# Mutating a nanobody against a Cyclobacterium HMA domain

The starting design is a nanobody modelled against helices and a neighbouring loop of an HMA domain-containing protein from Cyclobacterium. Every structure and change in binding described here is a computer prediction, not a measurement.

Target sequence: MTHLITANQKHQMVEVFKTNVSHPKNAKSLVEIIHRQFPAYRANFDLEDCDNILRVECAGKLPHAPYIIETLQRTGFHAEVLADEKENQEDTRG

Starting binder: EVQLVESGGGLVQAGGSLRLSCVASGIDVSDSVMAWYRQPPGNERDWVATIFEELINEADSVKGRFTVSRDNAKNTLYLQMNSLEPEDTATYYCWDFDTDIWGQGTLVTVSS

Predicted starting complex, target first:
Amino acid sequence: MTHLITANQKHQMVEVFKTNVSHPKNAKSLVEIIHRQFPAYRANFDLEDCDNILRVECAGKLPHAPYIIETLQRTGFHAEVLADEKENQEDTRG
Amino acid sequence: EVQLVESGGGLVQAGGSLRLSCVASGIDVSDSVMAWYRQPPGNERDWVATIFEELINEADSVKGRFTVSRDNAKNTLYLQMNSLEPEDTATYYCWDFDTDIWGQGTLVTVSS
């Protein structure tokens, strides 16, 4: 039986985290740590945001948020997923 | 075959100092994400400090008192502990991020 589903499109999927990472030197090191642990991920921080935003993106699939949270915790930082990553749930029609 | 061997623990009076060492083999300390953790008696293992390249992060409870550093030529990670308090009593562990390998630990006891 040949699979008839559409091939997975290569596109950027992003998880966004609130963090307590406030110093640019620490943000730079954490990006390097994330990239070495997850070579398919690309990370960046927006430290001008009051929530010290971390964005992690991956082509073709959503980055696994628990791994990013654990990575920060194991190096002494905190991250939590922002609510907007959970945007639309399939609603039941009334 | 990554091995981490901690040493330098012992009994010290409150207000005193100790320097812990973690000698690594099978990894290159200069290119590793490494950390110190501690486990107080009867408690969970707590993060103490992380070092990666030139950047350092330390737990609030030890900031200003403990300093993590390394000697790349000796492939060794250090923890300098000053102004020790009885609450610093714990087994201290060295940890390597990439391999998730822990050392055997070295006991630090701080007496009143």

Residues are numbered sequentially along each chain, not by an antibody scheme. The binder's V33, F52 and F97 gather around the target's I33, while its L55 rests on target N26 and S29. Binder Y37, T50 and N57 hydrogen-bond to the target's backbone from R74 to G76. Binder D98 and D100 form salt bridges with target R36 and R74, respectively.

## Step 1: L55W

Q: If we swap in L55W, does the binder hold onto the target any differently?

A: Yes, it is predicted to hold on far better, and this becomes the best design so far. In CDR2, leucine touched target N26 and S29. Tryptophan hydrogen-bonds to N26 and lies against S29, I33, T75 and F77, so its broad ring probably helps by spanning helix and loop. Nearby hydrogen bonds rearrange, with binder W47 and T50 replacing Y37 at the backbone of target R74.

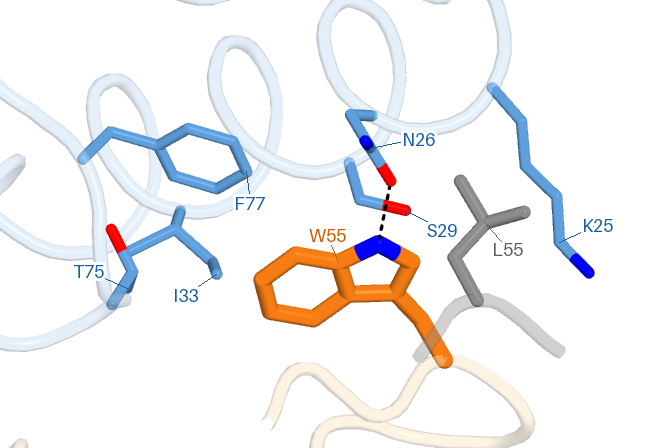
L55W beside target N26, S29, I33, T75 and F77, with the old side chain gray, the new one orange and target residues blue. Dashes in these pictures mark polar contacts in a single prediction; the description keeps to bonds found in a majority of the models.

## Step 2: T50I and D98L

Q: What happens to affinity when T50I and D98L are introduced?

A: Predicted affinity falls sharply, so neither is kept. Isoleucine in CDR2 still touches target T75 but loses threonine's hydrogen bond to the R74 backbone. Leucine in CDR3 contacts target R36 and Q37 but gives up the salt bridge to R36. Either lost polar interaction could be responsible.

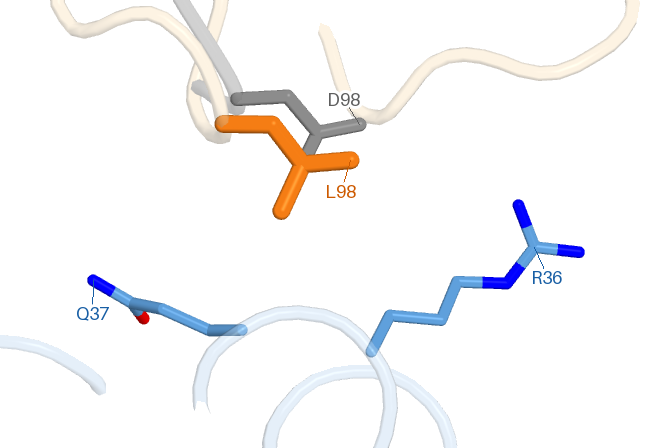
D98L beside target R36 and Q37.

## Step 3: D31M and F52L

Q: Does the variant with D31M and F52L gain or lose affinity?

A: It loses predicted affinity and is set aside. Methionine in CDR1 keeps a backbone hydrogen bond to target R36 but loses the salt bridge that aspartate makes in the best design so far. Leucine 52 preserves contact with target I33 and adds E32, while binder W55 loses contact with I33 and T75. The missing charge or the looser packing may explain the drop.

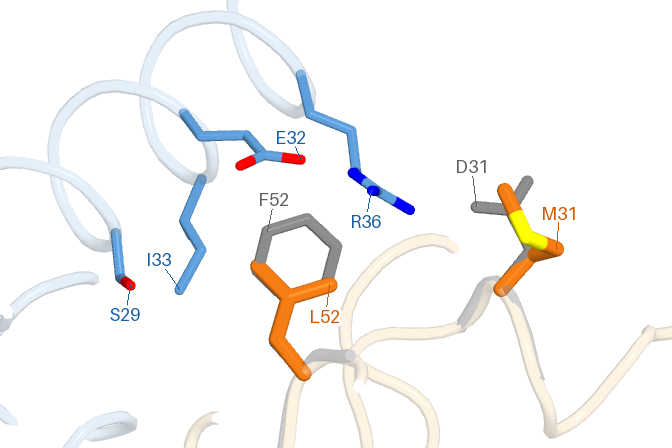
F52L and D31M near target S29, E32, I33 and R36.

## Step 4: V33I

Q: With V33I swapped in, does the binder hold on any differently?

A: Not really; predicted binding is about the same, and valine stays. The slightly larger CDR1 side chain still meets target I33 and also reaches R36, but that extra contact appears to add little.

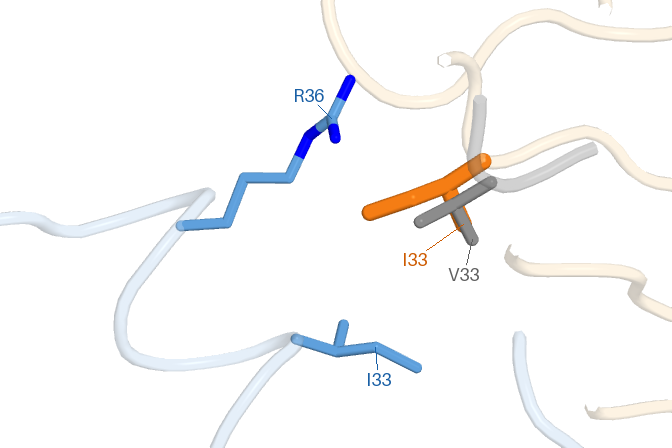
V33I beside target I33 and R36.

## Step 5: T50Q and E53N

Q: What happens to affinity with T50Q and E53N?

A: Computed affinity drops steeply, and both are discarded. The variant cannot be placed reliably on the target, so its contacts are unknown. Asparagine removes a negative charge near target E32, but glutamine may be too long to reproduce threonine's bond to the target R74 backbone.

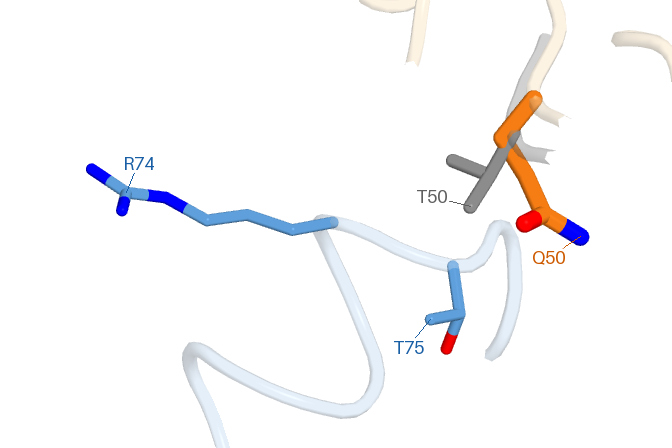
T50Q, overlaid on the earlier design's pose, near target R74 and T75.

## Step 6: D100E

Q: Does the D100E variant gain or lose affinity?

A: It is predicted to lose a great deal and is not kept. In the best design so far, this CDR3 aspartate only grazes target R74. Glutamate carries the same charge one carbon farther out, yet leaves the binding pose uncertain. The contacts do not explain so large an effect.

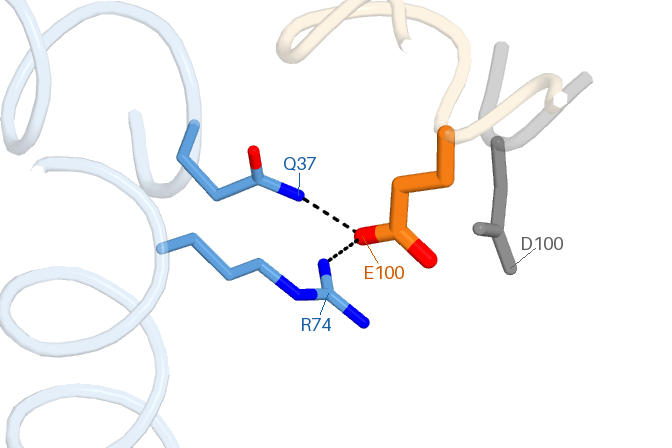
D100E near target Q37 and R74.

## Step 7: N57G and D98N

Q: If we swap in N57G and D98N, does the binder's hold change?

A: Yes, its predicted hold is far weaker, with no dependable pose, so both are dropped. Asparagine 57 bonded to the target T75 backbone and touched F77, whereas glycine has no side chain to offer. Asparagine 98 lacks the charge for a salt bridge to target R36. Either change could matter.

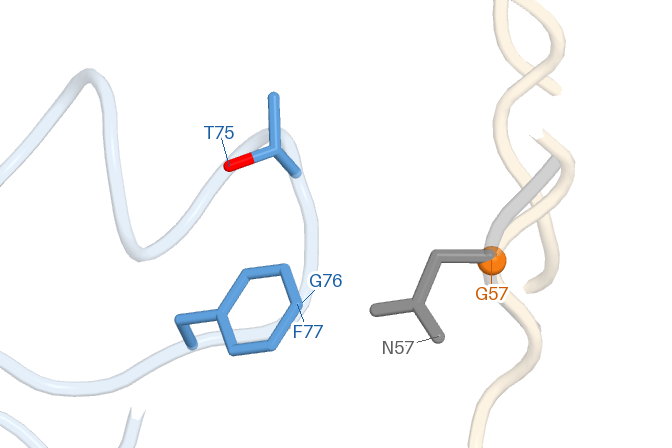
N57G, overlaid on the earlier design's pose, near target T75, G76 and F77.

## Step 8: D31Y and V33D

Q: What happens to affinity when D31Y and V33D go in?

A: Predicted affinity falls a long way, the pose becomes unclear, and neither is retained. Tyrosine removes a negative partner for target R36, and aspartate puts a charge where valine met the hydrophobic target I33. Both are plausible costs.

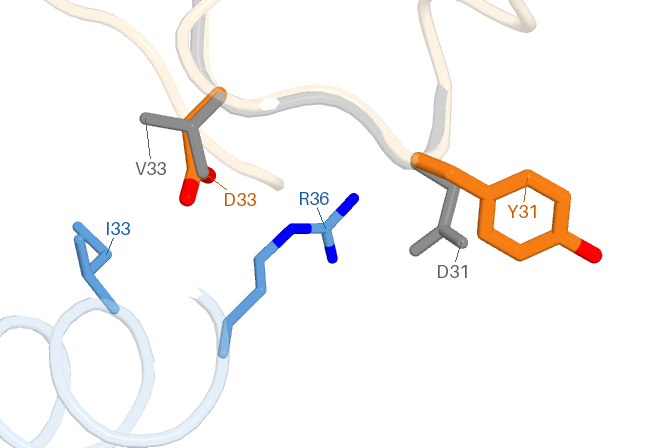
V33D and D31Y, overlaid on the earlier design's pose, near target I33 and R36.

## Step 9: S32Y and W55I

Q: Does the variant with S32Y and W55I gain or lose affinity?

A: It loses heavily in the prediction and is set aside, with no trustworthy placement. Isoleucine lacks tryptophan's hydrogen-bond donor for target N26 and probably its reach across the site. Tyrosine also adds bulk in CDR1, where serine just brushed target R36, so the cause is ambiguous.

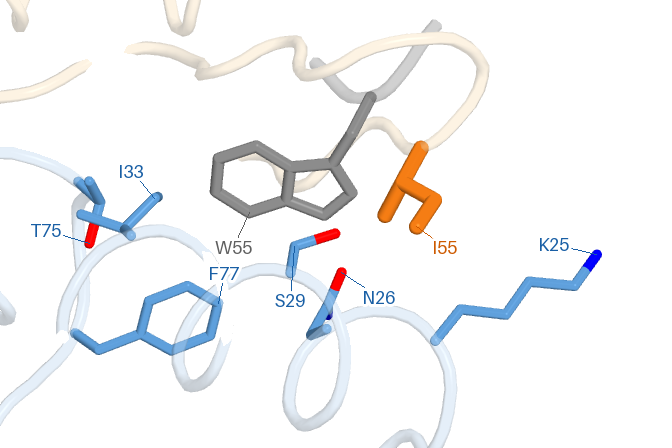
W55I near target N26, S29, I33, T75 and F77.

## Step 10: V33I and D100N

Q: With V33I and D100N swapped in, does the binder hold on any differently?

A: Yes, it is expected to hold on better, and both join the best design so far. Binder I33 again touches target I33 and R36, while asparagine 100 only skims target R74, as aspartate did. Since V33I alone made little difference, the gain probably comes from D100N or from the combination. The contacts do not show why.

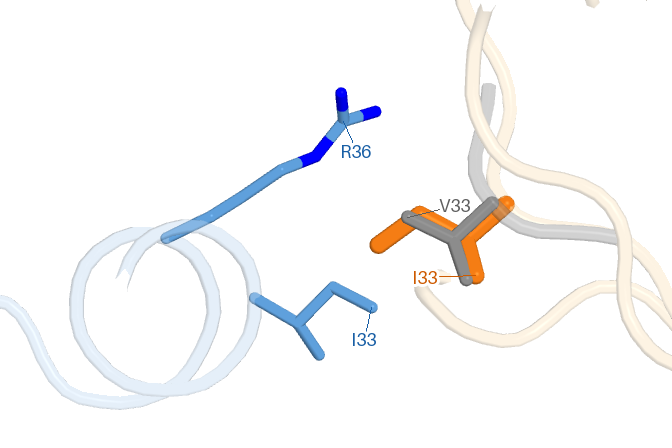
V33I next to target I33 and R36.

## Step 11: W55L

Q: What happens to affinity when W55L is introduced?

A: Predicted affinity plunges, and tryptophan stays. Returning to leucine removes the ring that bonded to target N26 and covered S29, I33, T75 and F77, and no reliable pose remains. This single mutation supports the idea that the ring anchors the interface.

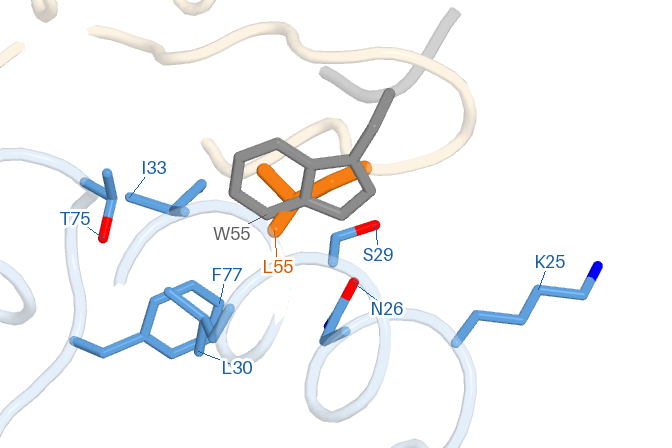
W55L near target N26, S29, I33, T75 and F77.

## Step 12: T50D and E53Y

Q: Does the variant with T50D and E53Y gain or lose affinity?

A: It loses much of its computed affinity, its placement is uncertain, and neither mutation is kept. Aspartate may bury a charge where threonine met target T75 and the R74 backbone. Tyrosine removes the like charge near target E32 but adds bulk. Their effects cannot be separated.

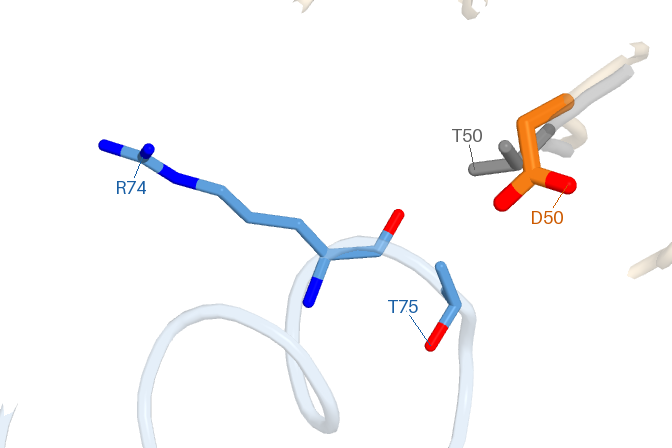
T50D, overlaid on the earlier design's pose, near target R74 and T75.

## Step 13: S32A and F97M

Q: If we swap in S32A and F97M, does the binder's hold change?

A: Yes, the modelled hold improves, making this the best design so far. Alanine, like serine, scarcely meets target R36. In CDR3, methionine keeps phenylalanine's contacts with target I33 and Q37 but loses those with R74 and T75. A flexible chain may fit more comfortably, though the contacts do not explain the gain and neither mutation is tested alone.

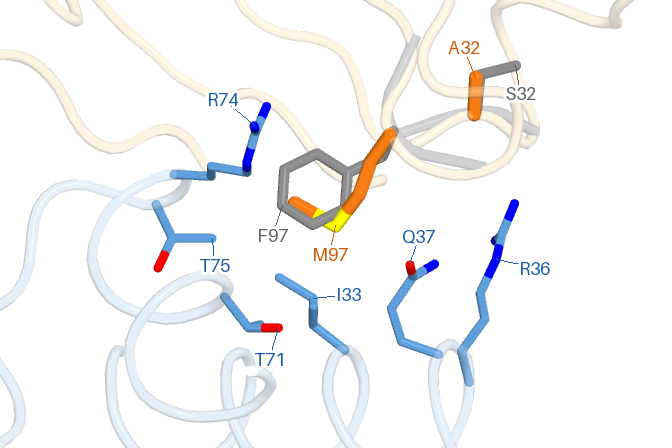
F97M and S32A near target I33, R36, Q37, R74 and T75.

## Step 14: D31H and W55N

Q: What happens to affinity with D31H and W55N?

A: Predicted affinity falls steeply, leaving no clear pose, and both are discarded. Histidine cannot supply aspartate's negative charge to target R36. Asparagine could in principle hydrogen-bond to target N26, but seems too small to replace tryptophan's packing.

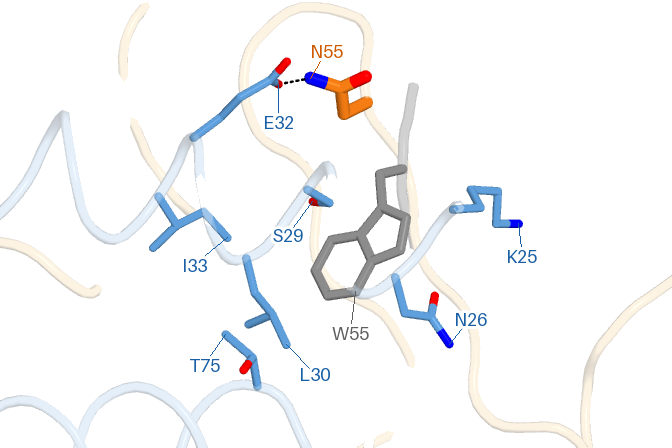
W55N near target N26, S29, I33 and T75.

## Step 15: D31T and F52V

Q: Does the variant with D31T and F52V gain or lose affinity?

A: It is predicted to lose a great deal and is dropped. Threonine cannot form the salt bridge to target R36, and valine may be too short to reach target I33 as phenylalanine did. With the pose unresolved, both explanations are tentative.

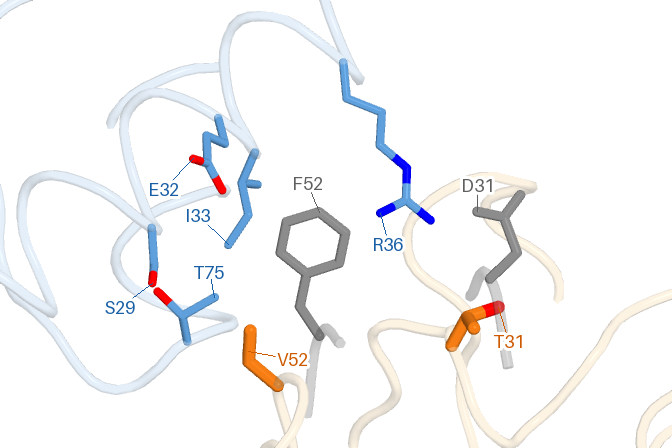
F52V and D31T near target S29, E32, I33 and R36.

## Step 16: E53S

Q: With E53S swapped in, does the binder hold on any differently?

A: Not really; predicted binding is much as before, so glutamate stays. Serine removes the like charge near target E32 and makes no stable contact of its own, while binder W55 adds packing against target N26. The apparent repulsion seems to cost little.

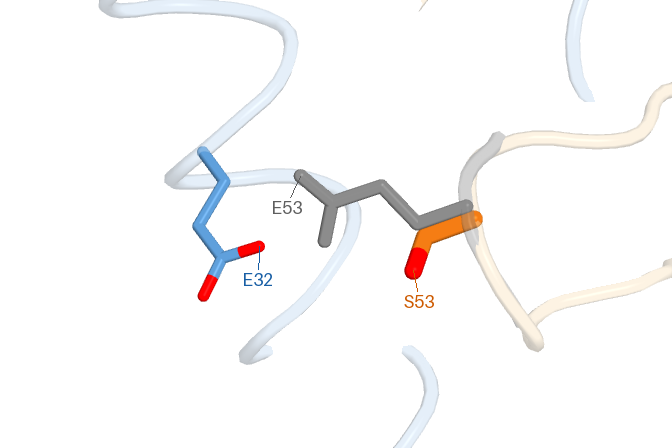
E53S near target E32.

## The resulting design

The best design overall comes from step 13 and carries S32A, V33I, L55W, F97M and D100N. It is predicted to bind far better than the starting design, with a confidently modelled interface.

Final binder: EVQLVESGGGLVQAGGSLRLSCVASGIDVSDAIMAWYRQPPGNERDWVATIFEEWINEADSVKGRFTVSRDNAKNTLYLQMNSLEPEDTATYYCWDMDTNIWGQGTLVTVSS

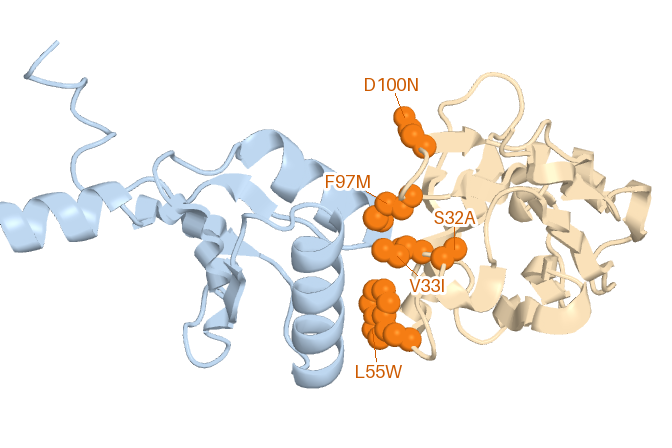
The final complex, with the target pale blue, the binder pale orange and side chains that differ from the start as orange spheres.

## What this target wants

The predictions most clearly favor tryptophan at binder position 55, bonding to target N26 and reaching across to T75 and F77. They also favor hydrophobic side chains around target I33: valine or isoleucine at binder position 33, phenylalanine at 52 and, alongside A32, methionine at 97.

The favored designs keep binder D31 and D98 as partners for target R36, and binder T50 and N57 for hydrogen bonds to the backbone of target R74 and T75. Those four are only changed in pairs of mutations, so their individual importance is inferred. Binder W47 and W95 add packing against target R74 but are untested.

At binder position 100, the predictions favor asparagine, at least with isoleucine at 33, while position 53 accepts glutamate or serine. They argue against a smaller residue at 55 or glutamate at 100 and, less certainly, against replacing T50 or removing the negative charges beside target R36.